Fitting a nanobody to a cyanobacterial PIN domain

The starting design is a nanobody of 114 residues, modelled against a PIN domain-containing protein from Cyanophyceae. Every structure and outcome here is computed, with effects on binding inferred from predicted complexes and never measured.

The target: MKAIFADTFYWIALINSRDTWHLRAIEVSQELSNSPLIISDGIIDELFAYSSKRGDLMRLKVSELYKIFLKDPNIQIIFYTPEIRQKGIDLYEQRPDKGYSLVDCISMVIMKEIGISEVLTNDKHFAQEGFTILFPE

The starting nanobody: DVQLQESGGGLVQAGGSLRLSCAASGSIFDFFELGWWRQAPGKEREFVARISGYIFIELADSVKGRFTISIDSAENTLALQMNRLKPEDTAVYYCFARDEDDYWGQGTQVTVSS

Backbone model:
Amino acid sequence: MKAIFADTFYWIALINSRDTWHLRAIEVSQELSNSPLIISDGIIDELFAYSSKRGDLMRLKVSELYKIFLKDPNIQIIFYTPEIRQKGIDLYEQRPDKGYSLVDCISMVIMKEIGISEVLTNDKHFAQEGFTILFPE
Amino acid sequence: DVQLQESGGGLVQAGGSLRLSCAASGSIFDFFELGWWRQAPGKEREFVARISGYIFIELADSVKGRFTISIDSAENTLALQMNRLKPEDTAVYYCFARDEDDYWGQGTQVTVSS
Repeated sequence: MKAIFADTFYWIALINSRDTWHLRAIEVSQELSNSPLIISDGIIDELFAYSSKRGDLMRLKVSELYKIFLKDPNIQIIFYTPEIRQKGIDLYEQRPDKGYSLVDCISMVIMKEIGISEVLTNDKHFAQEGFTILFPE
Repeated sequence: DVQLQESGGGLVQAGGSLRLSCAASGSIFDFFELGWWRQAPGKEREFVARISGYIFIELADSVKGRFTISIDSAENTLALQMNRLKPEDTAVYYCFARDEDDYWGQGTQVTVSS
């Protein structure tokens, strides 16, 4: 089964019912129920940062989502190592004209090292680096 | 105030199937957790199935392989498909939803005859 990287965009779309992409993300999640999902420490940190100032319900949703990441055998968490982080920083420095965040750079490094090409995001930065984004337009 | 209403219960012979539905007065998508619990006479309410974060499905061991939980976005309902029913599945089935608070339906009776 081919693994897919799940960017912060995907998780936010799922948990925030007011997100423009909410219903589309739910539809996609039901279509991809058997595909292994890959996330990283950085995605988790971004989710908690996202929720921190968005009220008690959103904070609860992210905490519960984290528990799901730990329980669901279909979700694999890739923990940052000093090597992976440095490779992400290297990519960040090699693309000075791009607005890539470090989390995006590390996500791209993880995807390349694992050999996965598909990502649950609408972020064209991934497409610029040759990955297939699953929320085009 | 959130209202949950179950439907689809009834009497069925062992080995048969039933599909339960739960409608919410608002959008079913406003809830992070949706599920089904059941209570047989003289017993405590027990977990049957849930969906958390729209992606994580958990089923009680006693119903694994026989029951399927799903969200019907077109109908704005939570569903429980119950196959290969056994007499021990006889219970009142309750819809459960959670946001910041917990919400319960009034229940629907499922009776499985031998």

Residues are numbered sequentially along each chain, without an antibody numbering scheme. The nanobody sits against a mostly helical surface. In CDR1, Phe29 rests on the target's Leu23 and Ile26, Asp30 hydrogen bonds to Ser17, and Phe32 lies against Lys61, Glu64 and Ile68. In CDR2, Tyr54 meets the target's Leu14, His22 and Ile26, Ile55 meets Trp11, and Phe56 covers Ile68, Lys71 and Asp72. Glu100 of CDR3 touches the target's Leu57.

Each round edits the current lead, the best design so far, and is compared with it.

Q: What does Y54Q do in CDR2?

A: It is predicted to destabilize the complex greatly. Tyrosine lays its ring against the target's Leu14, His22 and Ile26, whereas the glutamine variant cannot be placed with confidence. A flexible amide is probably a poor substitute on this largely nonpolar patch.

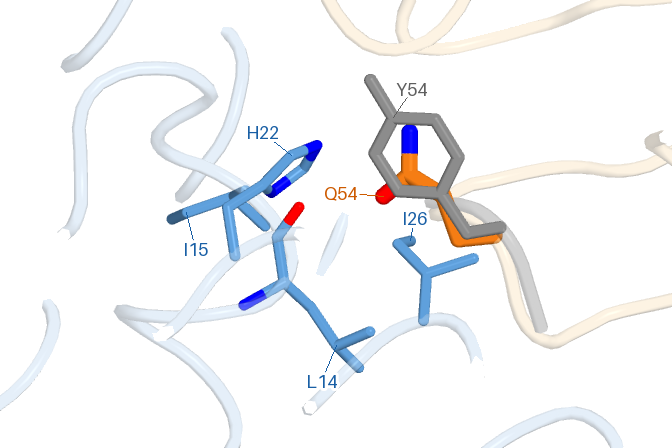
Y54Q beside Leu14, Ile15, His22 and Ile26, with the old side chain gray, the new one orange and target residues blue. These views use one predicted model apiece and draw its polar contacts as dashes; the text goes by what most predictions agree on, which may be fewer bonds.

Q: What about F56P, further along the loop?

A: This variant is predicted to bind far more weakly. Phenylalanine covers the target's Ile68, Lys71 and Asp72, but proline yields no reliable arrangement to inspect. It has little reach and restricts the backbone, so it may cost both contact and loop shape.

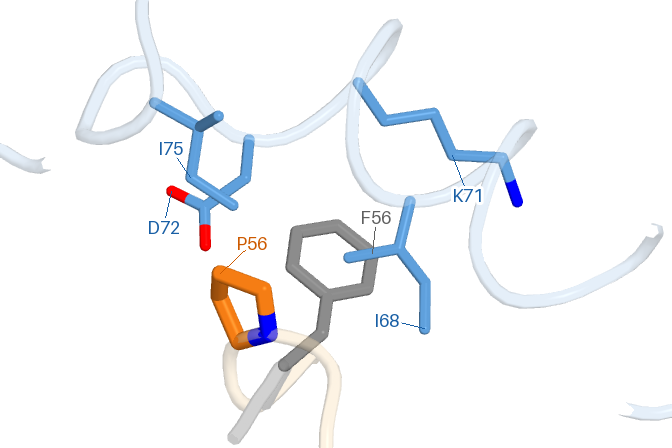
F56P laid onto the earlier design's pose, near target Ile68, Lys71, Asp72 and Ile75.

Q: How does Y54G fare?

A: It comes out far behind in the prediction, again with an uncertain placement. Glycine has no side chain to offer the target's Leu14, His22 and Ile26, and may also loosen the loop.

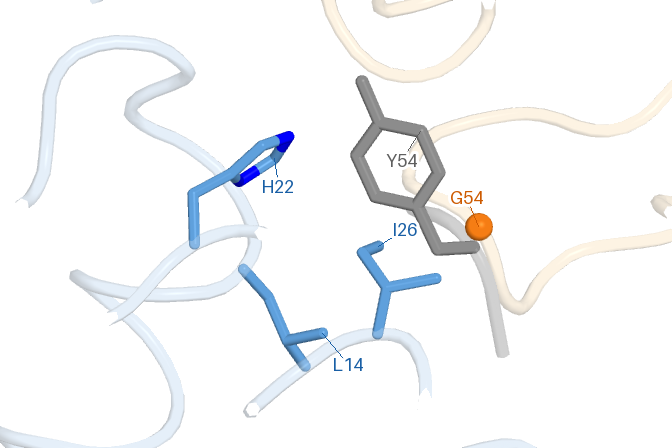
Y54G with target Leu14, His22 and Ile26.

Q: What happens with E58D, also in CDR2?

A: The design is predicted to bind worse. Glutamate only grazes the target's Lys71, and aspartate, with the same charge but one carbon shorter, makes no consistent contact. Reach may matter, though so faint a contact hardly explains the loss.

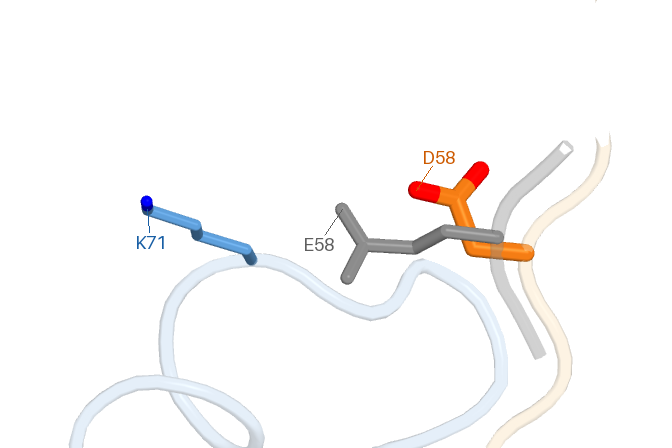
E58D near target Lys71.

Q: And E100V, in CDR3?

A: Predicted binding is essentially unchanged, so the edit is not kept. Glutamate leans on the target's Leu57, while valine just brushes Leu60. Neither the charge nor that contact seems essential.

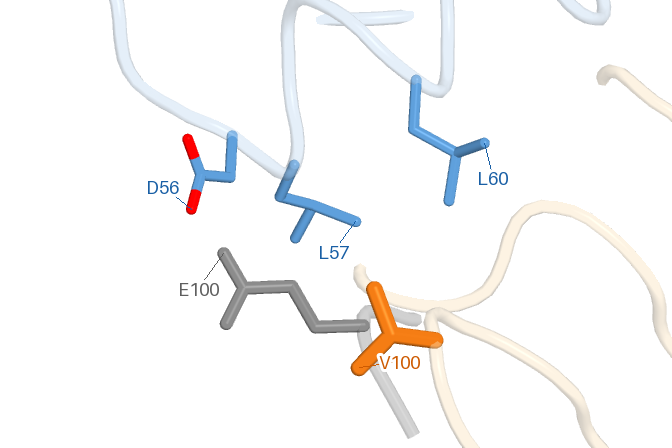
E100V with target Asp56, Leu57 and Leu60.

Q: What is the effect of Y54F?

A: It is predicted to stabilize the complex, and the variant becomes the current lead. The ring stays against the target's Leu14, His22 and Ile26, and the backbone gains a hydrogen bond to Gln30. Only a hydroxyl is removed, which suggests that the patch prefers a plain ring or that the loop settles better with one.

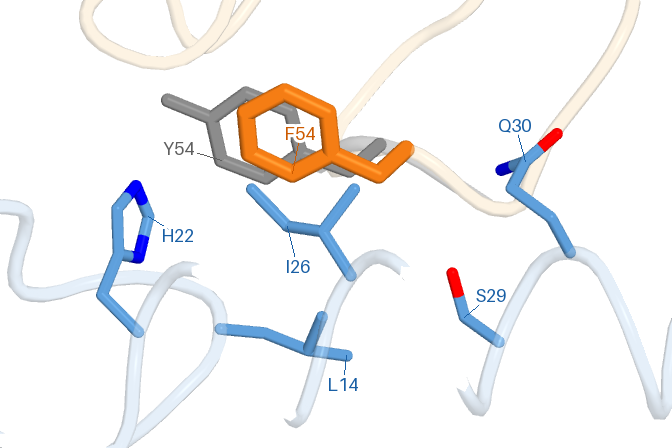
Y54F with target Leu14, His22, Ile26, Ser29 and Gln30.

Q: What follows from G53F, next door?

A: The variant is predicted to bind more tightly and takes over as the current lead. Glycine scarcely reaches the target's Leu14 and Ile68. Phenylalanine contacts Ile15, Leu65 and Ile68 along with Lys61 and Glu64, whose carbon stems can also flank a ring. It appears to fill unused hydrophobic space.

Its neighbours adjust. The binder's Phe56 trades Lys71 for Trp11 and Leu65, Ile55 moves from Trp11 to Ser29, and Phe32 lets go of Ile68.

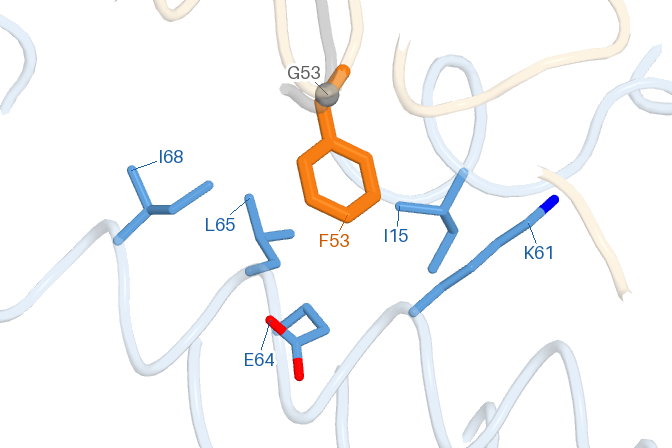
G53F with target Ile15, Lys61, Glu64, Leu65 and Ile68.

Q: How does F32E play out in CDR1?

A: It comes out level in the prediction, and the current lead stands. Phenylalanine touches the target's Leu57 and Lys61, and glutamate keeps only Lys61. Despite their opposite charges, no salt bridge appears. The ring seems dispensable in this design.

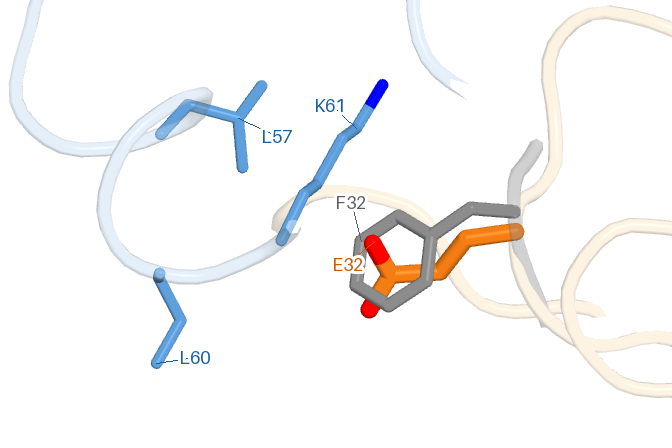
F32E with target Leu57, Leu60 and Lys61.

Q: What does S52L bring to CDR2?

A: This design is predicted to bind better, and the edit is carried forward. Serine is at the limit of its reach to the target's Ile68, while leucine sits firmly against it. Replacing a small polar group with a larger hydrocarbon plausibly shields more of that isoleucine from water.

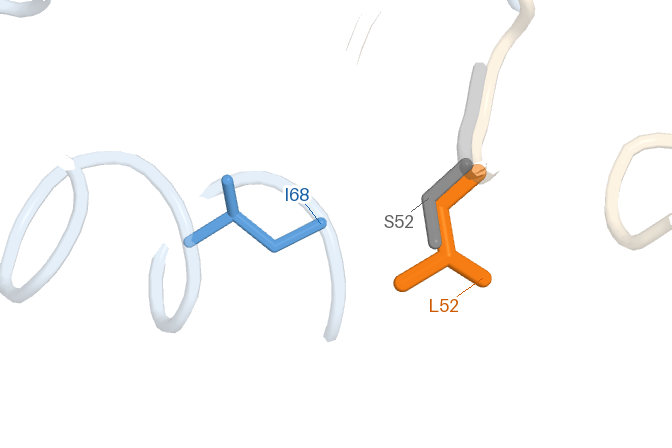
S52L beside target Ile68.

Q: What changes with F56R?

A: Predicted binding stays about the same, and phenylalanine is retained. By now its ring contacts the target's Trp11, Leu65, Ile68, Phe69, Asp72 and Ile75. Arginine keeps Ile68 and Asp72 and forms a salt bridge with the latter, while the binder's Ile55 leaves Ser29. The charge pair may offset the lost hydrophobic contact.

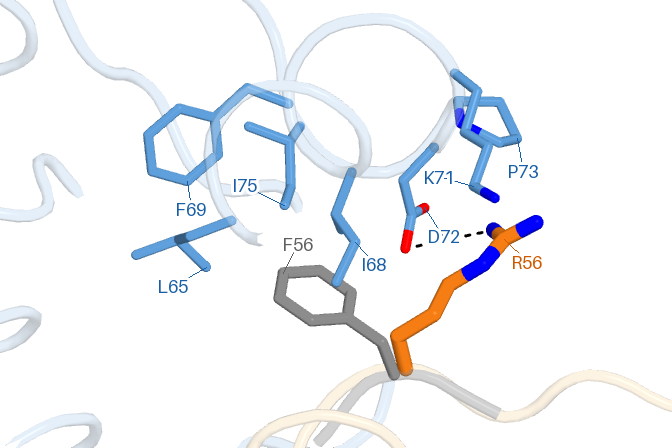
F56R with target Leu65, Ile68, Phe69, Lys71, Asp72, Pro73 and Ile75.

Q: Where does F32L leave the design?

A: It makes no real difference in the prediction and is set aside. Phenylalanine now touches only the target's Lys61, whereas leucine also reaches Leu60 and Glu64. The binder's Asp30 gains a hydrogen bond to Ser17 and Ile55 meets Leu14, but Phe29 swaps its backbone hydrogen bond to His22 for simple contact and Phe56 leaves Asp72. A wider footprint need not mean an improvement.

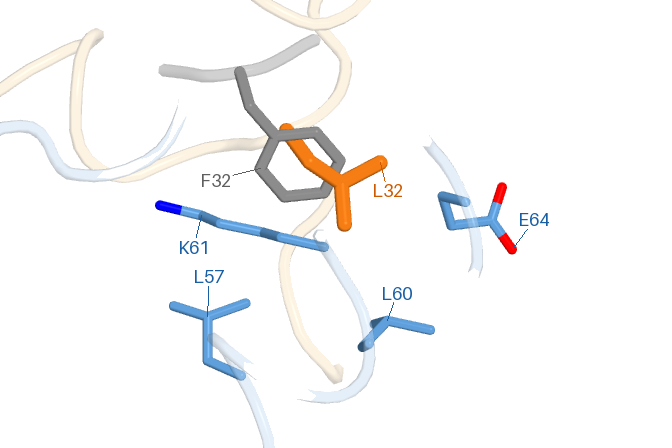
F32L with target Leu57, Leu60, Lys61 and Glu64.

Q: How does F54G perform in the current lead?

A: It is predicted to bind more weakly. The ring's contact with the target's Leu14, His22 and Ile26 shrinks to a glancing touch on Ile26 and Gln30. The binder's Phe32 picks up Leu57 and Leu60 and Ile55 picks up Leu14, while Phe56 loses Leu65 and Asp72. The drop is smaller than with Y54G, perhaps because Leu52 and Phe53 now help hold the loop on the target.

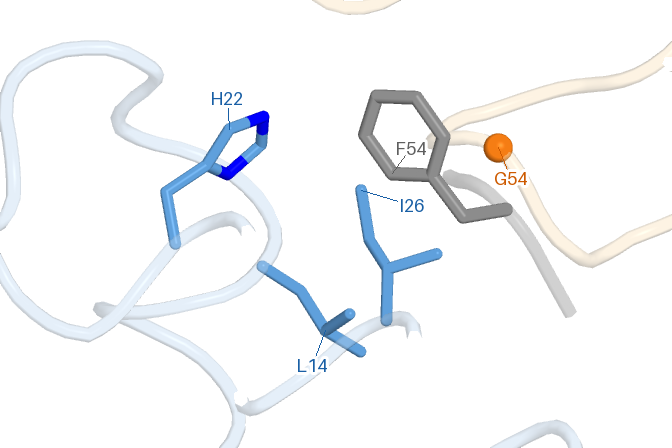
F54G with target Leu14, His22 and Ile26.

Q: What does the pair F56D/E100Y do?

A: Together the edits are predicted to destabilize the complex. Of the ring's broad hydrophobic footprint, Asp56 keeps only the target's Ile68. It forms a salt bridge with Lys71 but also sits near the like-charged Asp72. Tyr100 keeps Leu57 and adds the target's own Asp56. Among smaller shifts, the backbone of the binder's Ile71 gains a hydrogen bond to Gln30.

Lost packing and repulsion at position 56 are the likelier cause, given that arginine is tolerated there, but neither edit is tested alone.

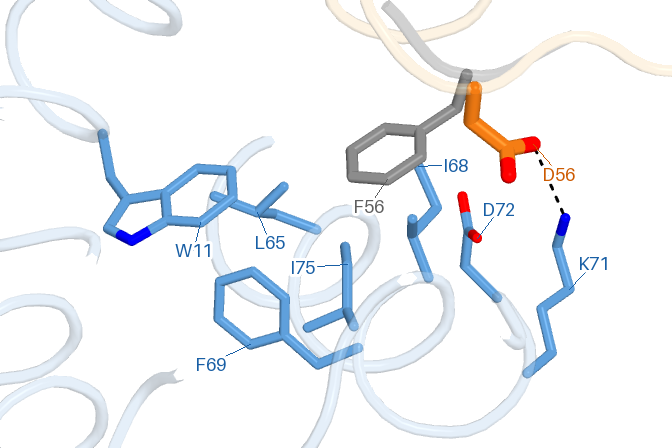
F56D with target Trp11, Leu65, Ile68, Phe69, Lys71, Asp72 and Ile75.

Q: And the combination F54L/E100L?

A: It comes out behind in the prediction. Leu54 holds the target's Ile26 but gives up Leu14 and His22, while Leu100 keeps Leu57 and adds Asp56. The binder's Phe32 and Ile55 gain contacts, yet Phe29 loses Leu23 and its hydrogen bond to His22, and Phe56 loses Leu65. The edits cannot be separated, though the result fits the idea that position 54 needs a broad, flat ring as well as hydrophobicity.

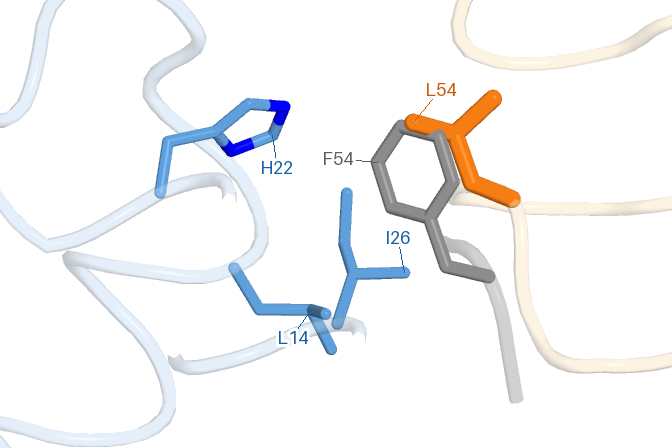
F54L with target Leu14, His22 and Ile26.

Q: What comes of E58F/D99E?

A: The pair is predicted to bind more tightly and becomes the current lead. Glu58, which by this stage forms a salt bridge with the target's Lys71, gives way to a ring against Ile68. In CDR3, Asp99 only skims the target's Leu57, whereas the longer Glu99 rests on it and reaches Lys61 for a salt bridge. The binder's Ile55 shifts from Ser29 to Leu14. Either edit, or both, could account for the gain.

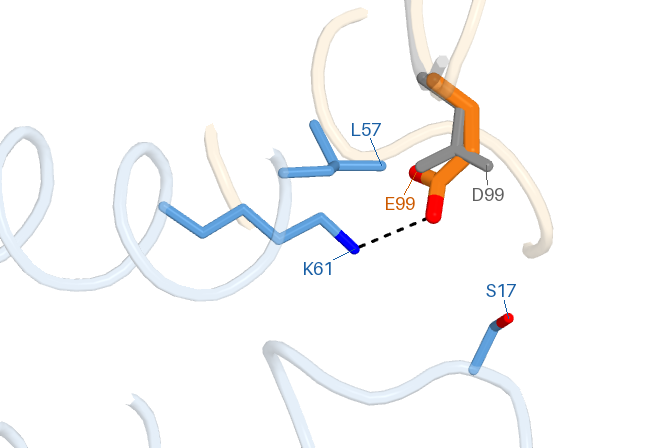
D99E with target Ser17, Leu57 and Lys61.

That design is the best overall. It carries S52L/G53F/Y54F/E58F/D99E, has a confidently modelled interface and is predicted to bind far better than the start.

Its sequence: DVQLQESGGGLVQAGGSLRLSCAASGSIFDFFELGWWRQAPGKEREFVARILFFIFIFLADSVKGRFTISIDSAENTLALQMNRLKPEDTAVYYCFAREEDDYWGQGTQVTVSS

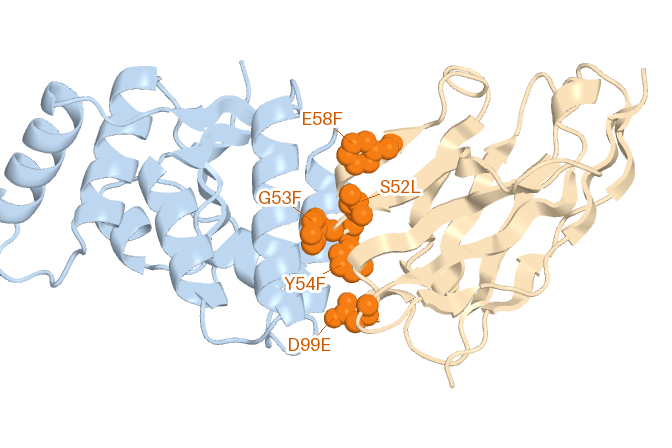
The whole final complex, with the target pale blue, the binder pale orange and side chains that differ from the start as orange spheres.

For this target, the predictions favor a hydrophobic, ring-rich CDR2. Phenylalanine at binder position 53 fills the space by the target's Ile15, Leu65 and Ile68, and phenylalanine at 54 covers His22 and Ile26. Leu52 and Phe56 close in on Ile68, and Ile55 meets Trp11 and Leu14. Position 56 also accepts arginine, which pairs with Asp72. Phe58 on Ile68 and Glu99 beside Lys61 are favored as a pair.

The binder's Phe29, never edited, supports the interface at His22, Leu23 and Ile26, and framework Ser73 hydrogen bonds to Gln30. Positions 32 and 100 look tolerant. The predictions argue against glycine or glutamine at 54, proline at 56 and aspartate at 58 and, less certainly, against leucine at 54 or an acid at 56 next to the target's Asp72.